Reading a Helical Minibinder Against a CopG-Type Protein

Our target is a ribbon-helix-helix CopG domain-containing protein from Hyphomicrobiales, and our binder is a helical minibinder of 86 residues. Everything here is computed: which candidates seem to bind better was judged from modelled complexes, not from experiments, so real binding remains unknown.

The target sequence: MTTKNKRGRGRPTVDSERVDTRLSRDILDGLDAYSATQEDEPGRAEAVRRIVRDWLSRRGYLKSGK
The starting design: SEEEEEEEEIEEAVEEFAKLYGKLSDEDRKNFDNFIDALGDGSEDDVEKHLRNASDKAKQAMRALLRFLRLVLKRIKKELKKKKAQ

The two are predicted to dock like this:
Amino acid sequence: MTTKNKRGRGRPTVDSERVDTRLSRDILDGLDAYSATQEDEPGRAEAVRRIVRDWLSRRGYLKSGK
Amino acid sequence: SEEEEEEEEIEEAVEEFAKLYGKLSDEDRKNFDNFIDALGDGSEDDVEKHLRNASDKAKQAMRALLRFLRLVLKRIKKELKKKKAQ
Repeated sequence: MTTKNKRGRGRPTVDSERVDTRLSRDILDGLDAYSATQEDEPGRAEAVRRIVRDWLSRRGYLKSGK
Repeated sequence: SEEEEEEEEIEEAVEEFAKLYGKLSDEDRKNFDNFIDALGDGSEDDVEKHLRNASDKAKQAMRALLRFLRLVLKRIKKELKKKKAQ
């Protein structure tokens, strides 16, 4: 029953100069949601660093002395 | 399961990012920090500029960060929806 989804639109952009701006907007929305759960409501850049640190640290990538 | 697949994707993205970031020189890491600041400010032009001007290694790490963040933030938003429904 699973069928691959057909892309309804071709890619209108031929310039590689433009990165998909929705990528940044989705991330910003997520960062704002994350920060709202934090008591100190960190700024977006700090939220990124905190998320990165938390996930890398919990999985041991940071504590190996790098 | 959907949760198992999501966790596996996140783990792959975290591992890829950690590997690429670990290879960065001090200069590349400084550029990476500036990229994070641009991303947090919401300056799409600055994000794109840092990405385009970065070394190949730094570009790979920046792309890996974006993939990592998208996956993790999607999961965080799902968890927040569950908590708000309680």

In the starting model, helices 1, 2 and 4 of the binder do most of the work. From helix 1, E7 and E11 form salt bridges with target R59, while V14 and F17 lie against target W55's neighbors V52, L56 and Y61. In helix 2, D37 pairs with target R49, and the backbone of D33 hydrogen-bonds to that same arginine. Helix 4 lays a greasy strip, including L66, L69, L73 and L80, along target helix residues such as I27, L31 and V48. This is our first baseline.

The first candidate carries E48D in helix 3 and L66M in helix 4. It is expected to bind about as well as the baseline, which stays. E48 has no lasting contact, and D48 only grazes target E17, R18 and T21. L66 touches I27; M66 touches I27 and L23. One oily side chain replaces another, which may be why so little changes.

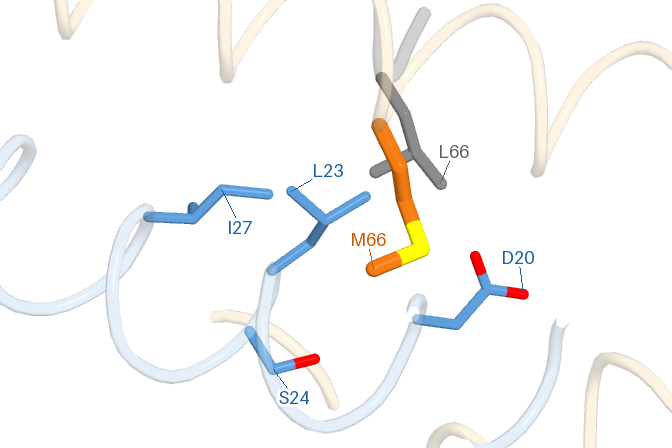
Close-up of L66M, old side chain gray, new one orange and target residues D20, L23, S24 and I27 blue. Here and below, any dashes link polar atoms that lie close in one sampled model; only those that persist from model to model count as bonds in the text.

Next come E48L and, in helix 4, L73A. Again the model sees no real difference, and the baseline stays. L48 finds no partner. L73 rests on target I27, G30 and L31, whereas the smaller A73 makes only faint contact there. Elsewhere E7 gains a salt bridge with target R58, but D33 loses its bond to R49. Such gains and losses may roughly cancel.

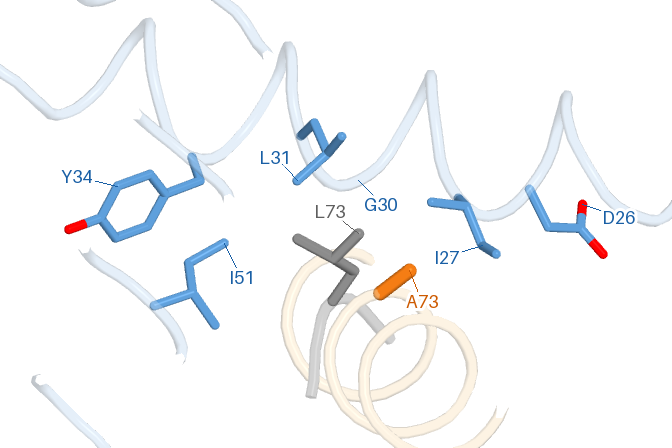
Close-up of L73A, with target residues D26, I27, G30, L31, Y34 and I51.

The following candidate combines I10T in helix 1, E48N in helix 3 and K83E in helix 4. This one is predicted to strengthen binding, and it becomes the baseline. T10 still sits against target W55, as I10 did. N48 comes loosely near target D20, and position 83 touches nothing before or after. A neutral side chain may suit the surroundings of acidic D20 better than a glutamate, but the contacts explain little of the gain.

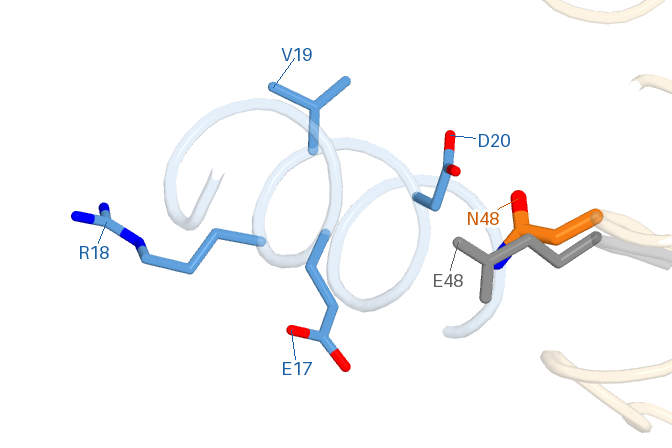
Close-up of E48N, with target residues E17, R18, V19 and D20.

Now E44V in helix 3 and R63M in helix 4. The modelled interaction gets stronger, so both substitutions are carried forward. E44 hydrogen-bonds to target T21, both to its side chain and to its backbone. V44 gives that up and nestles against D20 and T21 instead. M63 reaches target E17, where R63 held nothing steadily. Removing a negative charge close to D20 is a likely help, though the pair was tested together.

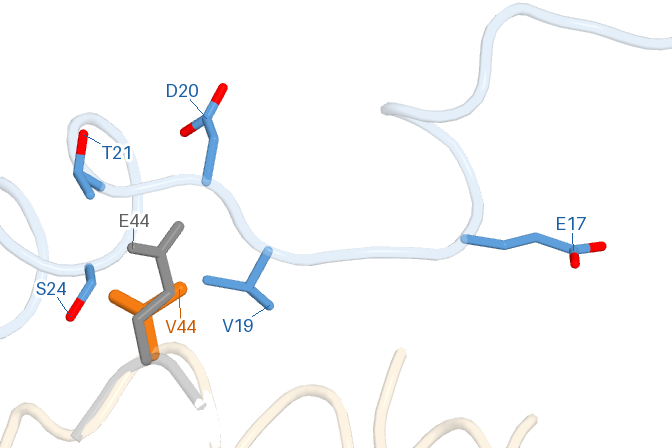
Close-up of E44V, with target residues E17, V19, D20, T21 and S24.

On that baseline we try F17L in helix 1, D37N in helix 2 and I76F in helix 4. The result is expected to be a weaker binder, and the baseline holds. L17 keeps V52 but loses L56. N37 exchanges the salt bridge with target R49 for a hydrogen bond. F76 actually gains, adding A33 and T37 to Y34. The lost charge pairing at R49 probably costs something, but three changes came together.

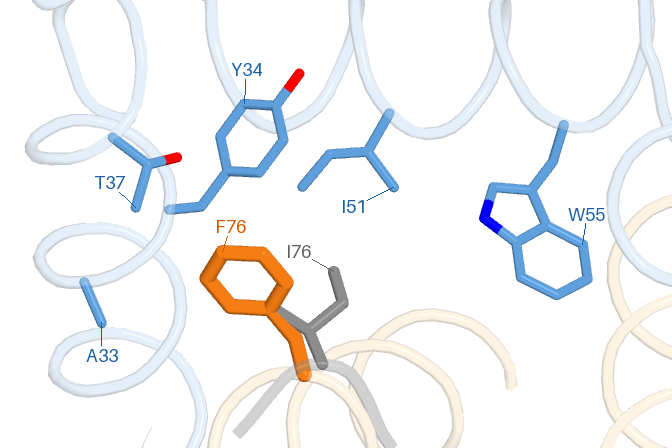
Close-up of I76F, with target residues A33, Y34, T37, I51 and W55.

The next candidate has D37Q and L73Y. By the model it is far less likely to bind, and it is set aside. Q37 has no firm contact, so the salt bridge with target R49 is gone, as is the nearby D33 backbone bond. Y73 leaves I27 and L31 and turns to D26, D29 and G30. An uncharged glutamine cannot replace aspartate's charge pairing, which may be part of the loss.

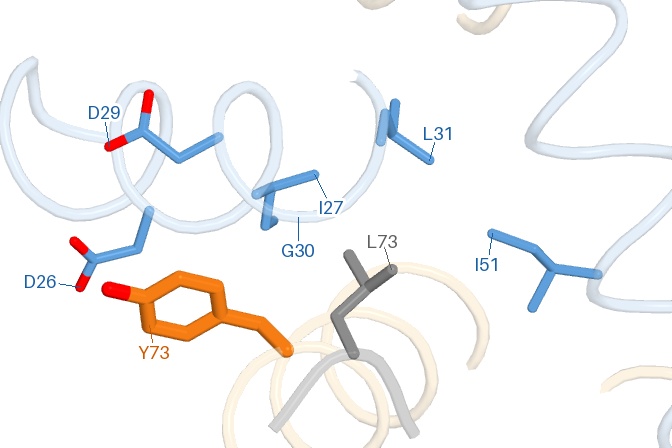
Close-up of L73Y, with target residues D26, I27, D29, G30, L31 and I51.

Then E11D in helix 1, with M63K and V72I in helix 4. Together they are predicted to weaken binding, and the baseline remains. Yet D11 keeps its salt bridge to target R59, K63 gains one with E17, and I72 adds I51 to its contact with W55. Against that, L39 loses I27 and R75 loses W55. The local contacts look good, so they don't really explain the result.

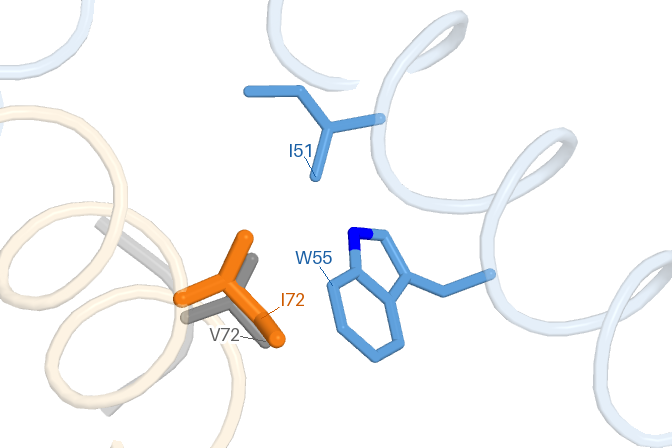
Close-up of V72I, with target residues I51 and W55.

Here we have G40I in helix 2, L51A in helix 3 and L69E in helix 4. The set is expected to hurt badly, and it is dropped. The model no longer places the binder reliably, so no new contacts can be read. In the baseline, G40 and L51 touch the target only lightly, while L69 rests on V48. A charged glutamate is a poor match for that oily valine, a plausible contributor.

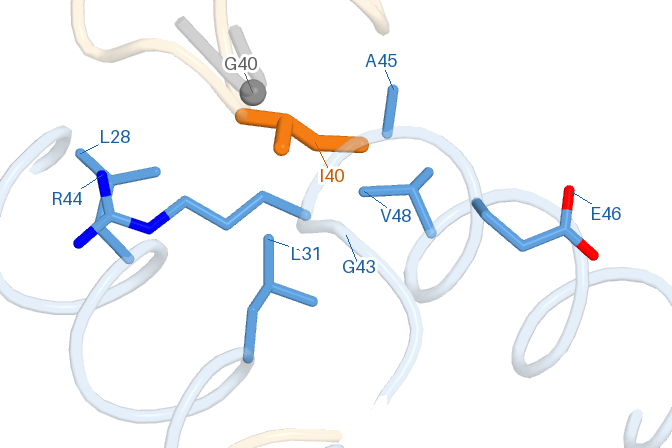
Close-up of G40I, the variant laid onto the earlier design's pose, with target residues L28, L31, G43, R44, A45, E46 and V48.

Staying in helix 4, we take L73M, R75K and L80A. This candidate is less likely to bind, by the model, and the baseline stays. M73 keeps G30 and L31 but loses I27. K75 lets go of target W55, and A80 no longer reaches T37. Alanine's small size probably accounts for that last gap.

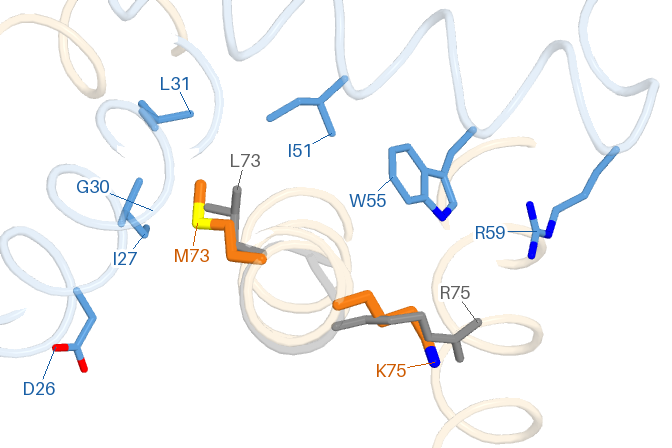
Close-up of L73M and R75K, with target residues D26, I27, G30, L31, I51, W55 and R59.

Next, R29D in helix 2 joins K59R and R70Q in helix 4. The modelled interaction gets stronger, and this trio becomes the baseline. D29 touches nothing, and the binder's R59 only skims target E17. Q70 now settles against target L23, where R70 had no lasting contact. Losing a full charge may make that easier. V14, A18 and F68 also gain contacts, with W55, L56 and I51 respectively.

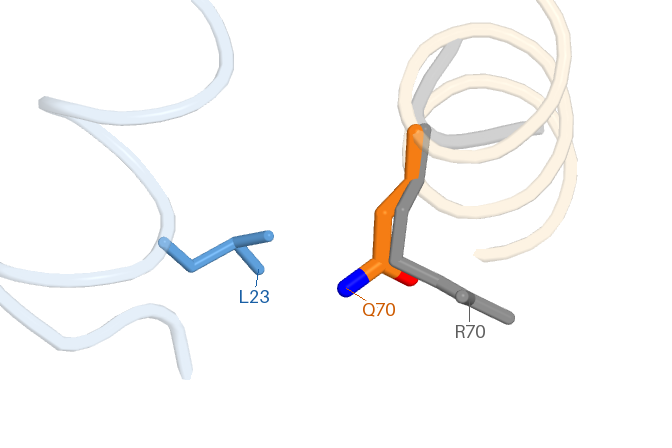
Close-up of R70Q, with target residue L23.

E7L and V14G in helix 1 now meet V72F in helix 4. The prediction is essentially level, so the baseline is kept. L7, like E7 in this baseline, has no firm partner. G14 loses Y61 and barely meets W55, as expected of a residue with no side chain. F72 trades W55 for Y34 and I51. Other contacts come and go around them, perhaps balancing out.

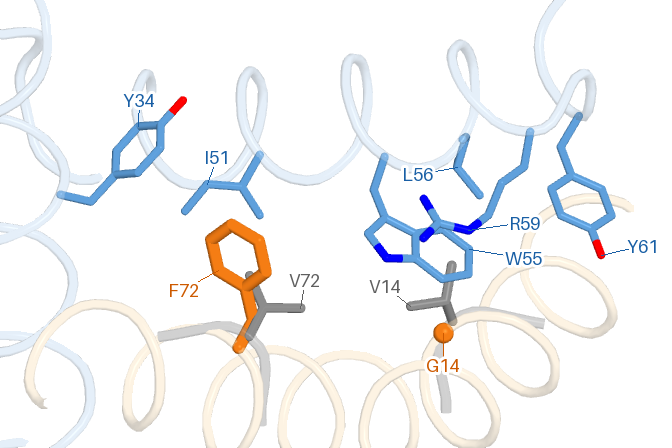
Close-up of V72F and V14G, with target residues Y34, I51, W55, L56, R59 and Y61.

The next set is F17Y in helix 1, L39M in helix 2 and G42Y in the loop that follows. It is expected to be a much weaker binder and goes no further. Y17 keeps V52 and L56, M39 picks up V48, and Y42 lies on target R44. Meanwhile V14, A18 and F68 lose contacts. A bulky tyrosine in place of glycine may disturb the fit, but the contacts don't settle it.

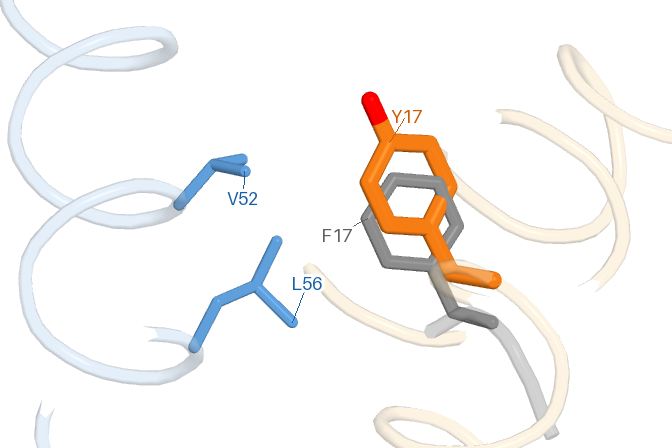
Close-up of F17Y, with target residues V52 and L56.

We return to helix 2 with D37R, paired with I76Q in helix 4. The pair is expected to hurt, and the baseline stands. Q76 rests on target Y34 more firmly than I76 did. R37, though, gives up the salt bridge with R49 and only brushes A45, while D33 loses its backbone bond to R49. Putting a positive charge near a target arginine probably works against binding.

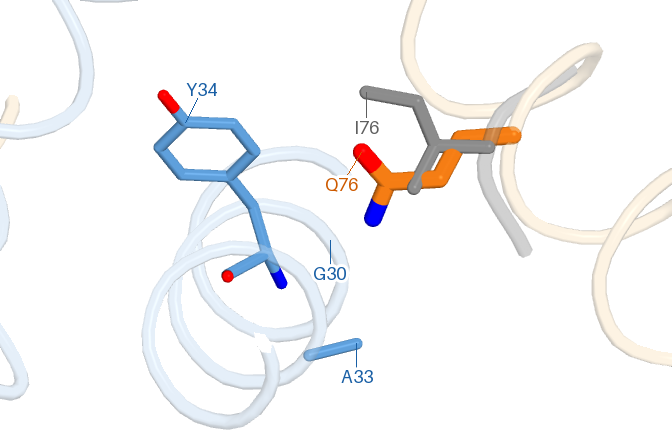
Close-up of I76Q, with target residues G30, A33 and Y34.

V47P and N48S in helix 3 come with L73A. Binding is predicted to weaken greatly, so this set is rejected. V47 leans on target V19; P47 does not. N48 hydrogen-bonds to V19's backbone, while S48 just grazes R18. A73 retains only G30. Proline tends to disrupt helices, which may be part of the damage.

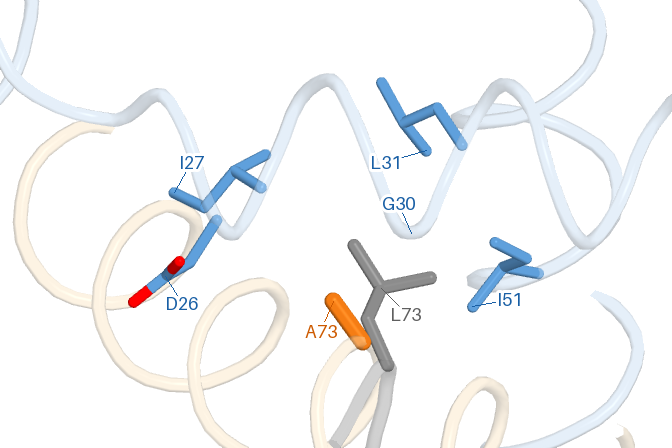
Close-up of L73A, with target residues D26, I27, G30, L31 and I51.

Now E15M, L39M and R59Y, from helices 1, 2 and 4. By the model this candidate is far less likely to bind, and the baseline is unchanged. M15 keeps Y61, M39 touches L28 and gains a backbone hydrogen bond to target R44, and Y59 lies against R18. But the whole binder shifts, and D33 loses R49 while I36 loses V48. The contacts don't show which substitution moves it.

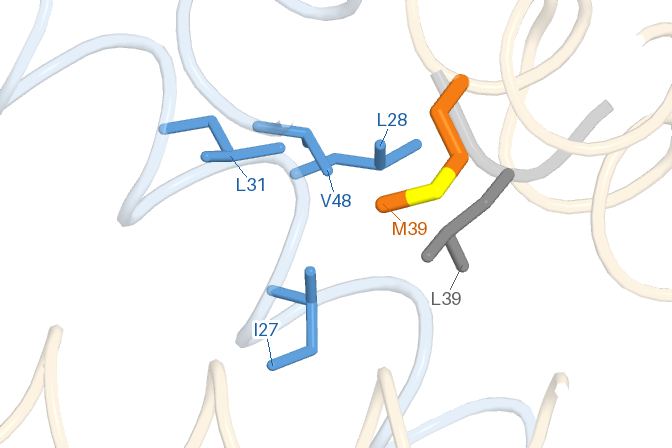
Close-up of L39M, with target residues I27, L28, L31 and V48.

D33W in helix 2 is tried with L69Y and K77I in helix 4. The combination is expected to hurt severely, and it is discarded. Its placement on the target is too uncertain to read contacts from. What stands to be lost is D33's backbone bond to R49 and L69's contact with V48. Tyrosine is larger and more polar than leucine, so it may fit poorly there.

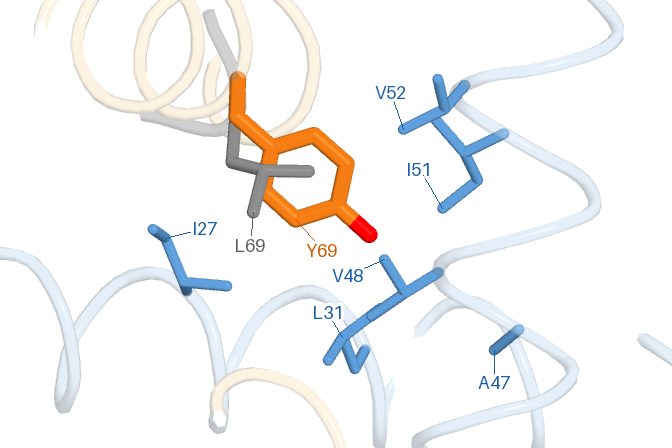
Close-up of L69Y, with target residues I27, L31, A47, V48, I51 and V52.

V14S and F17L in helix 1 accompany V47M in helix 3. The model expects a weaker binder, and the baseline stays. S14 hydrogen-bonds to target W55 and still touches Y61, L17 keeps V52 and L56, and M47 keeps V19. Even so, A18 loses L56 and L66 loses V19. Leucine lacks phenylalanine's aromatic ring, which may matter at position 17.

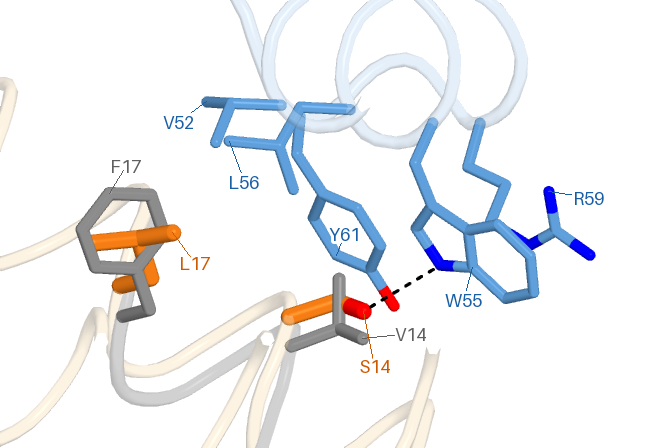
Close-up of V14S and F17L, with target residues V52, W55, L56, R59 and Y61.

Another candidate pairs V14F with V44R. It is predicted to weaken binding, and the baseline is retained. R44 holds D20 and T21 and adds V19, so that site looks no poorer. F14 swaps Y61 for L56, while E15, F17 and A18 each lose a contact. The larger ring may be crowding its neighbors.

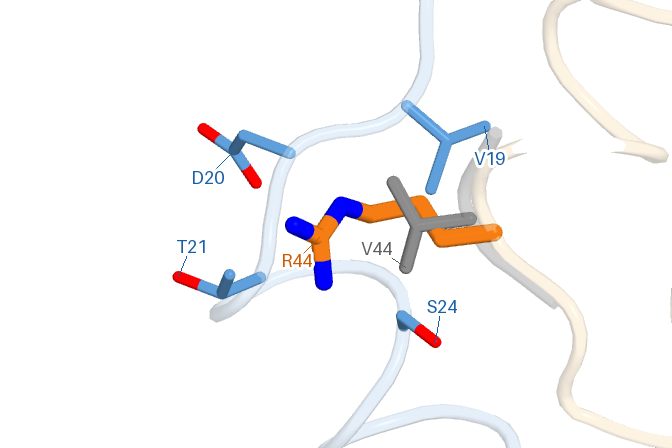
Close-up of V44R, with target residues V19, D20, T21 and S24.

That leaves the baseline from the R29D/K59R/R70Q candidate as the overall best, predicted to bind far more strongly than the starting design. It carries I10T/R29D/E44V/E48N/K59R/R63M/R70Q/K83E.

The best design: SEEEEEEEETEEAVEEFAKLYGKLSDEDDKNFDNFIDALGDGSVDDVNKHLRNASDKARQAMMALLRFLQLVLKRIKKELKKEKAQ

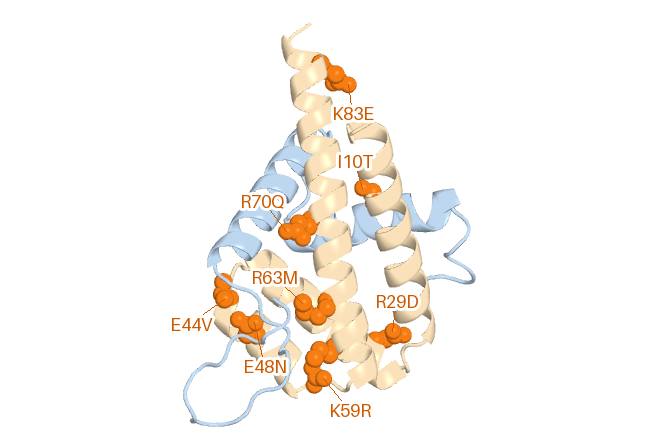
The whole final complex, target pale blue and binder pale orange, with the side chains that differ from the start as orange spheres.

So what does this target want? The predictions favor an acid at binder position 37, facing target R49: asparagine, glutamine and arginine all came with losses, though always in company. They favor phenylalanine at 17 against V52 and L56, and a mid-sized oily residue at 14, where glycine was tolerated but serine and phenylalanine came in weaker sets. In helix 4, leucine looks best at 69, beside V48, and is the safer choice at 73, over I27, G30 and L31, although alanine at 73 once passed without cost. Near the target's E17 to T21 stretch, valine at 44 and 47, asparagine at 48 and methionine at 63 go with the best prediction. What to avoid, with the same caution: a positive charge facing R49, a charged or bulky polar side chain at 69, and proline within helix 3. And a new contact alone is no promise, since several weaker candidates gained some.